# Fitting a minibinder to peptidyl-tRNA hydrolase

This site on peptidyl-tRNA hydrolase poses a mixed chemical problem: small and nonpolar side chains lie along a helix, with lysines and glutamates close by. A binder has to cover the nonpolar surface while leaving those charges either paired or in contact with water. The candidate is a 78-residue, three-helix minibinder. All structures and binding effects described here are computed, not measured.

Target sequence: MKQAIVARTDVGMGEGKLAAQVAHASLSAYETADDRARRRWKDGGQKKIVLKATSERDLHELSELADREGIPNALVRDAGHTQLEPGTVTALAVGPADEQAVDRVTGDLSLL

Starting binder: MLSDEDLDRLRAAFLRVRARRRRGRRSRRDDRLIERLVALFIEGVERMFGFEPSSDDIEERAEIAFDAALAVYEAARS

The two are predicted to dock like this:
Amino acid sequence: MKQAIVARTDVGMGEGKLAAQVAHASLSAYETADDRARRRWKDGGQKKIVLKATSERDLHELSELADREGIPNALVRDAGHTQLEPGTVTALAVGPADEQAVDRVTGDLSLL
Amino acid sequence: MLSDEDLDRLRAAFLRVRARRRRGRRSRRDDRLIERLVALFIEGVERMFGFEPSSDDIEERAEIAFDAALAVYEAARS
């Protein structure tokens, strides 16, 4: 079981704001998972990988693929209290799910 | 708005996550990180939880969120 967190590195978020967006994505995706997936992932130590993407479109395409694969996922948007345009997609979390399933969605992305 | 008790629960959750990831030693840097992450999580909690301060699962949610935030900090520093 693992969760992949995909953060945008092209938007110039400060370190703290990036962490907040990633935290929201991870929690939101966790809450879309069923009880079995939640327990297995937590009991396994909440394995996470952090990946990077350079466009909002990449995040949308990954979220759509995760949906087609039936994998828990969540996109997070900035609320407009930063340098970013309101509604800017800043992060995506994929999983918790089996590692091979997560890899089918995110396997081409680079580590952060 | 979160009560003082709720804030203490969130700080305790963060410290448990931190201990799990780093063998439990604390530093001045760790203390500043904790303060920053708690403040940022509170901002996000208000948006996610809608000011339900008595939620029984607030600690579970905080641990998920704080673990993810720490994972990003660790990855960025690698």

The binder's helix 3 supplies most of the initial interface, from Glu60 beside target Tyr30 and Lys42 to Ala75 against target Val50 and Leu112. Each mutant is built on and compared with the baseline, the best design so far. Residues belong to the binder unless marked as the target's.

## The two ends of helix 3

In the model, E60S/D67L/Y73A renders the binder far less sticky toward the target. Originally, Glu60 hydrogen-bonds to target Tyr30 and forms a salt bridge with target Lys42, Asp67 pairs with target Lys48, and Tyr73 rests against target Glu15. The mutant has no reliable placement. Losing both carboxylates is a plausible cause, though the changes cannot be separated.

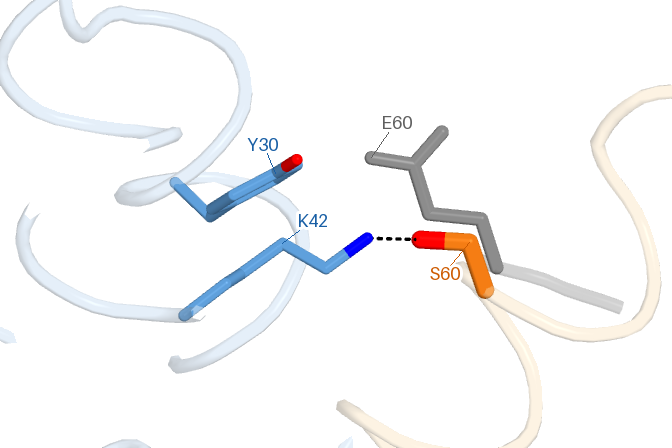
E60S beside target Tyr30 and Lys42, with the old side chain in gray, the new one in orange and target residues in blue. In every panel, a dashed line is a polar contact in that particular model; a bond that most other predictions lack is treated as absent in the text.

Given Y73K, the model expects essentially unaltered binding. Lysine only grazes target Glu15, forming no salt bridge despite the opposite charge, while Val72 picks up target Ala19. The aromatic ring appears dispensable, and the starting design remains the baseline.

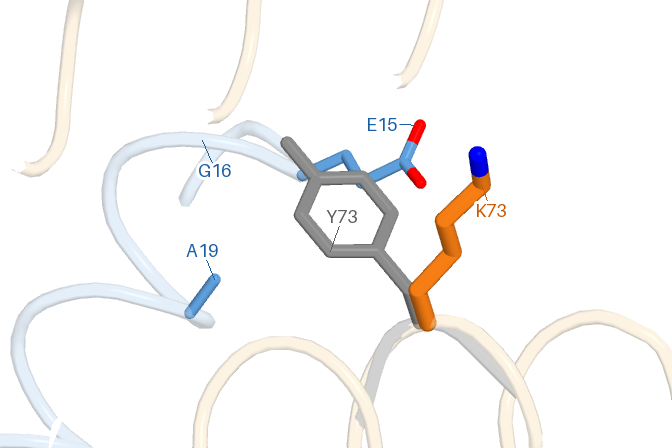
Y73K with target Glu15, Gly16 and Ala19.

All told, the V72I/A76L mutant is predicted to bind more strongly. Ile72 keeps valine's contacts with target Leu18 and Val22 and trades target Val50 for Ala19. Where Ala76 hardly reaches target Leu112, Leu76 lies against both it and target Glu15. Larger nonpolar side chains probably fill this end of the interface better, and both changes enter the baseline.

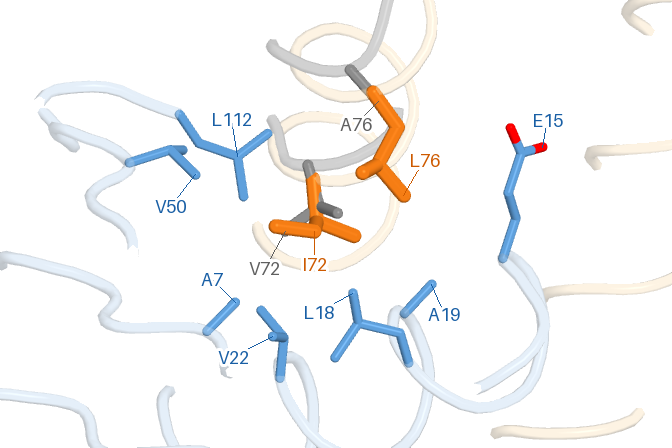
V72I/A76L among target Glu15, Leu18, Ala19, Val22, Val50 and Leu112.

## Along the target's helix

With G44H, the binder performs like the baseline in the calculation. Gly44, on helix 2, has no persistent target contact, whereas histidine reaches target Ala20. That contact brings no evident benefit, and the change is set aside.

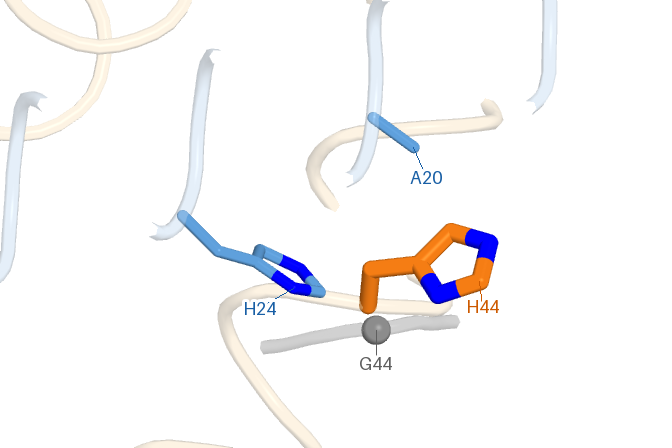
G44H near target Ala20 and His24.

The prediction is that L40E/R61F/A65L weakens binding. Glu40 adds a hydrogen bond to the backbone of target Lys17, and Leu65 settles against target Ala23 and Leu27. Phe61 still touches target Leu27 and Glu31 but cannot reproduce arginine's salt bridge to the latter. The lost charge pair may outweigh the gains, although packing also rearranges elsewhere on helix 3.

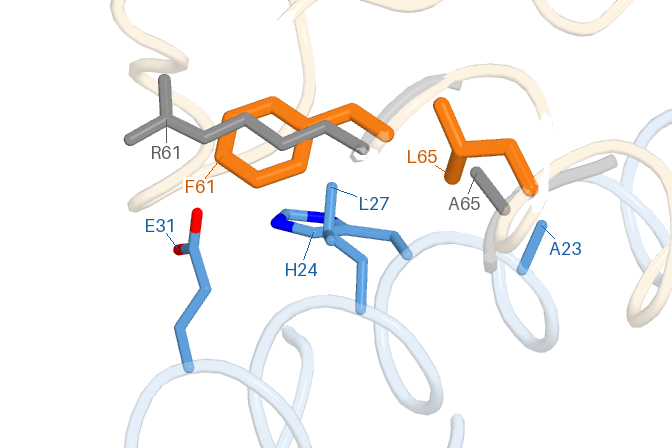
R61F/A65L with target Ala23, His24, Leu27 and Glu31.

Carrying R20D/F49H, the design is expected to be a weaker binder than the baseline. On helix 1, Asp20 gives up arginine's faint contact with target Gln46. In the loop, His49 gains what Phe49 lacks in this baseline: contact with target His24 and Val76, and a hydrogen bond to the backbone of target Arg77. These added contacts do not explain the decline.

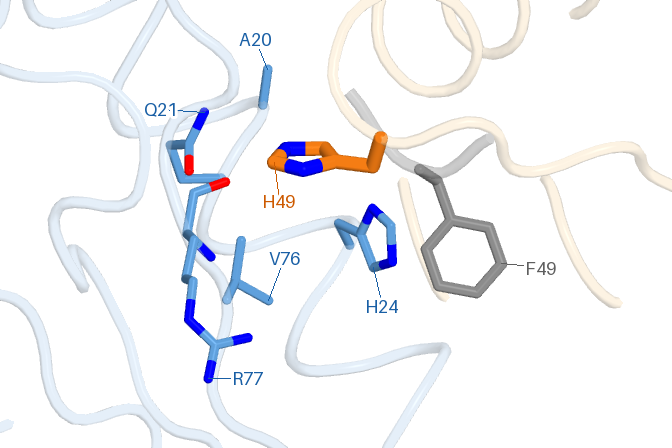
F49H near target His24, Val76 and Arg77, with the old binder laid onto the new pose.

As modelled, A65L/A68S/A69W makes the binder less sticky. Leu65 again meets target Ala23 and Leu27, while Ser68 hydrogen-bonds to target Ser26 but loses alanine's contact with target Val22. Trp69, for all its bulk, touches only target Ala19, as alanine does. The binder shifts position, suggesting that the middle of helix 3 cannot accommodate this combination comfortably.

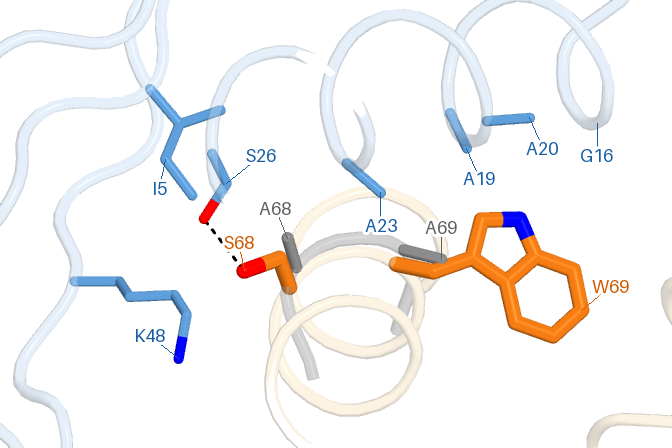
A68S/A69W with target Ala19, Ala23, Ser26 and Lys48.

For R61L, the model expects greatly diminished binding. Arg61 lies against target Leu27 and forms a salt bridge with target Glu31; with leucine, no dependable bound arrangement emerges. This isolated change suggests that a nonpolar side chain cannot substitute for arginine's reach and charge.

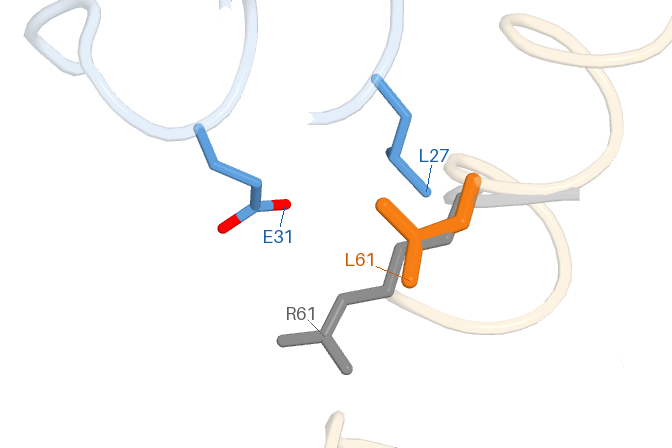
R61L beside target Leu27 and Glu31.

## Helix 2 alongside helix 3

Overall, the L40V/I72V mutant is computed to bind about as well as the baseline. Position 40 moves its contact from target Gly16 to Ala20, and position 72 swaps target Ala19 for Val50. Both remain nonpolar and seem to exchange comparable contacts.

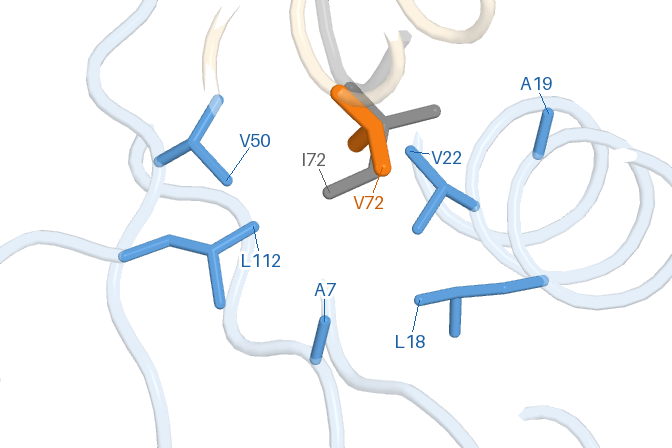
I72V among target Leu18, Ala19, Val22 and Val50.

Assessed computationally, L40D/A65T/I72V performs like the baseline. Asp40 leaves target Gly16 and only brushes target Ala20. Thr65 makes fuller contact with target Ala23 than alanine does, and Val72 gains target Val50 as Ala75 loses it. Small gains and losses may cancel, and the baseline stays as it is.

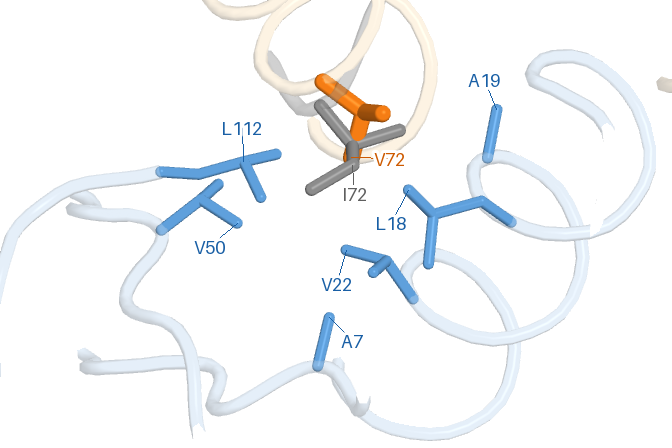
I72V with target Ala7, Leu18, Ala19, Val22, Val50 and Leu112.

The model's estimate is that L40V/G44H/Y73E strengthens binding. Val40 now sits against target Ala20 and His24, and His44 reaches target Leu27, Ser28 and Glu31, where glycine offers nothing. Glu73 drops tyrosine's marginal contact with target Glu15, while Arg36 gains target Gly16. Since G44H alone is neutral and touches a different spot, the smaller residue at 40 may let helix 2 reseat, but no single change can take the credit. All three join the baseline.

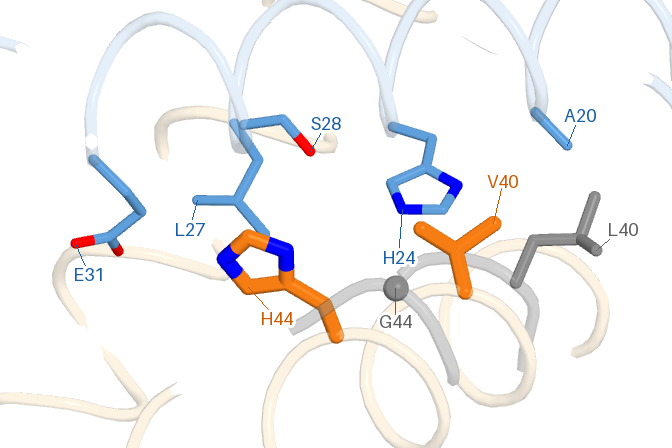
L40V/G44H with target Ala20, His24, Leu27, Ser28 and Glu31, the old binder laid onto the new pose.

With L37H/R77K, predicted binding is little different from the baseline. Leu37 skims target Ala20 and Ala23, and Arg77 skims target Glu15; neither replacement holds a steady contact. Both positions look peripheral. His44 gains a hydrogen bond to target His24 as other helix 2 contacts lapse, and the changes are not kept.

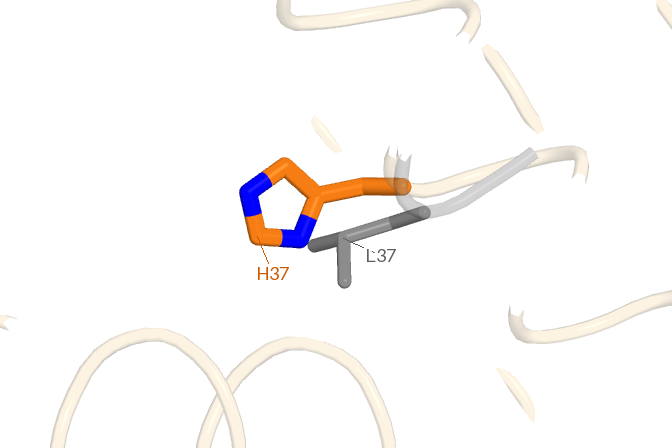
L37H, with the old binder laid onto the new pose and no target residue close enough to draw.

## Charged residues at the rim

In the calculation, R61Y/A69M leaves the binder less sticky. Tyr61 contacts target Leu27, Tyr30 and Glu31, replacing the salt bridge to that glutamate with a hydrogen bond. Met69 touches only alanine's existing partner, target Ala19. The charge pair may be worth more than relief from Arg61's proximity to the positive target Arg38, although bulk at 69 could also contribute.

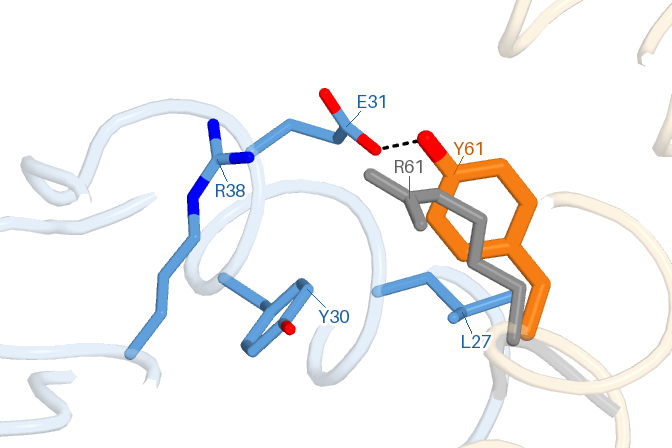
R61Y among target Leu27, Tyr30, Glu31 and Arg38.

Given R36L, expected binding is sharply diminished. Arg36, on helix 2, lies against target Gly16 and Lys17, and the leucine mutant cannot be placed with confidence. No salt bridge is lost, so the contacts do not readily explain an effect this large. Arginine's length or polar tip may matter.

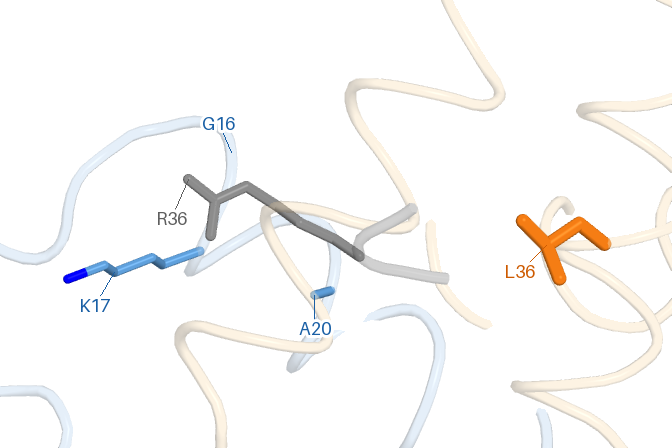
R36L near target Gly16, Lys17 and Ala20, with the mutant laid onto the earlier design's pose.

Taken together, E60R/A75F/R77M is predicted to bind far more weakly. In the baseline, Glu60 engages target Tyr30 and Lys42, Ala75 fits against target Val50 and Leu112, and Arg77 scarcely reaches the target. The mutant yields no trustworthy complex. Charge reversal beside target Lys42 is a likely cause, though crowding by phenylalanine cannot be excluded.

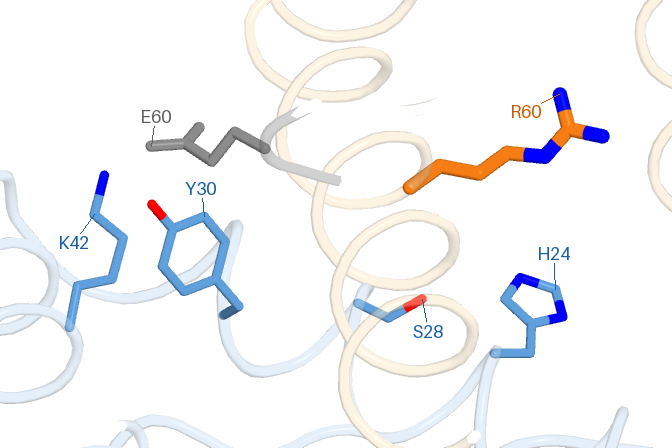
E60R with target His24, Ser28, Tyr30 and Lys42, the mutant laid onto the earlier design's pose.

## The contact face of helix 3

Assessed in the model, A75L roughly matches the baseline. Leucine touches the same target residues as alanine, Val50 and Leu112, and Ile64 gains target Ser26. There seems to be room for the extra carbons but no reward for them, so alanine stays.

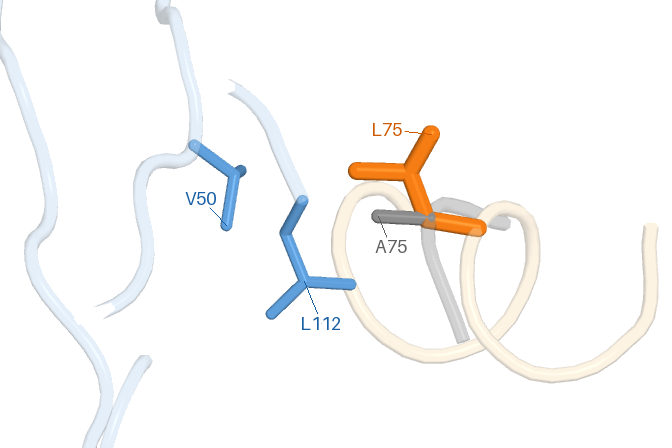
A75L against target Val50 and Leu112.

The prediction is that A65L greatly strengthens binding. Ala65 hardly reaches target Ala23, whereas leucine packs against both it and target Leu27. Nearby, Ile64 gains target Ser26 and Ala68 gains target Ala23. Leucine probably fills a nonpolar gap at the center of the interface, and it enters the baseline. The same change makes the same contacts in two earlier mutants that fare worse, so its companions there, or the older baseline, presumably mask its value.

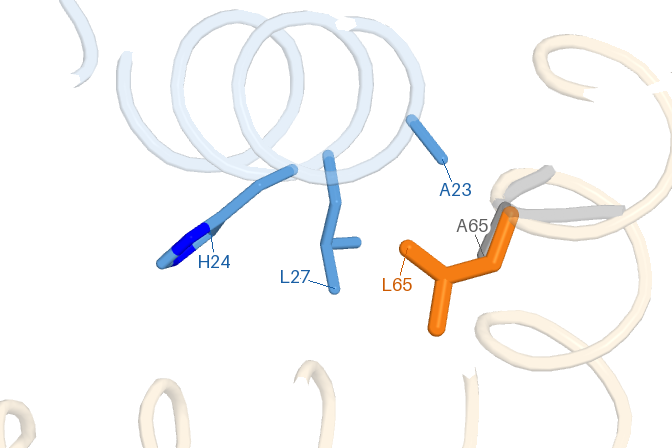
A65L with target Ala23, His24 and Leu27.

Carrying A75G, the design is a weaker predicted binder than the baseline. Glycine loses target Val50 and keeps only a glancing contact with target Leu112, although Ile72 picks up target Val50. Removing the methyl group probably costs packing, and glycine's flexibility may also loosen the helix.

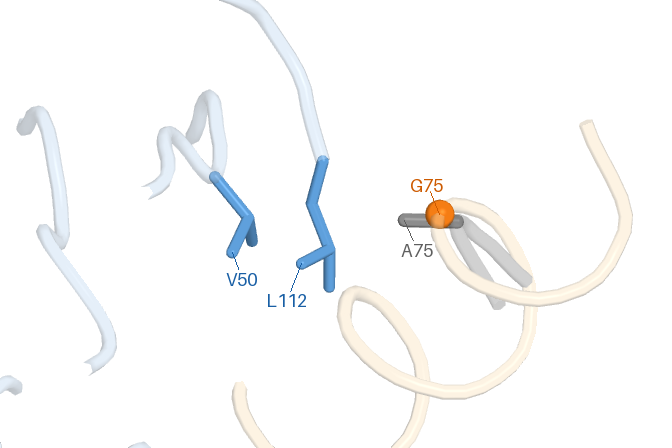
A75G beside target Val50 and Leu112.

In the model, E60V/L76K renders the binder less sticky. Val60 still touches target Lys42 but loses both the salt bridge to it and the hydrogen bond to target Tyr30. Lys76 merely brushes target Leu18 and Leu112, giving up leucine's packing without pairing with target Glu15. The bridge from Asp67 to target Lys48 also disappears. Losses at either end of the helix could account for the result.

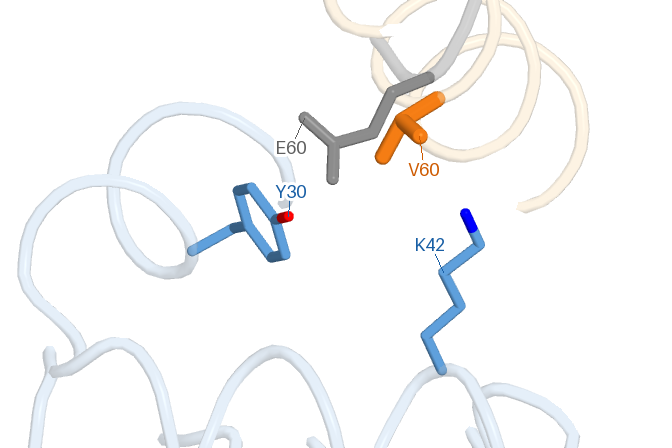
E60V beside target Tyr30 and Lys42.

## The assembled interface

The best design carries L40V/G44H/A65L/V72I/Y73E/A76L. It is predicted to bind far better than the start, with a confidently modelled interface.

Final binder: MLSDEDLDRLRAAFLRVRARRRRGRRSRRDDRLIERLVAVFIEHVERMFGFEPSSDDIEERAEILFDAALAIEEALRS

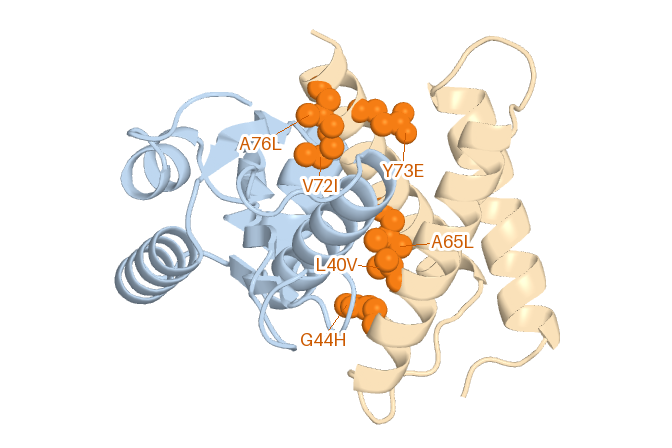
The final complex, with the target in pale blue, the binder in pale orange and side chains that differ from the start as orange spheres.

The predictions favor a nonpolar stripe along helix 3. Leu65 against target Ala23 and Leu27 has the clearest support, with Ile64 beside it and the Ile72/Leu76 pair covering target Leu18, Val22 and Leu112. Position 75 needs some nonpolar side chain, and alanine suffices.

Around that stripe, they favor complementary charges: Arg61 for target Glu31, Glu60 for target Lys42 and Tyr30, and Asp67 for target Lys48, though only Arg61 is tested alone. On helix 2, they favor keeping Arg36 and combining Val40 with His44, a pair that arrives together with Glu73 on helix 3.

They argue against leucine at 36 or 61 and glycine at 75 and, less directly, against aromatic residues at 61, removing the negative charge at 60 and adding bulk at 69. Extra contacts alone are a poor guide: the modelled target prefers a binder that fills its nonpolar gaps while keeping the surrounding charge pairs intact.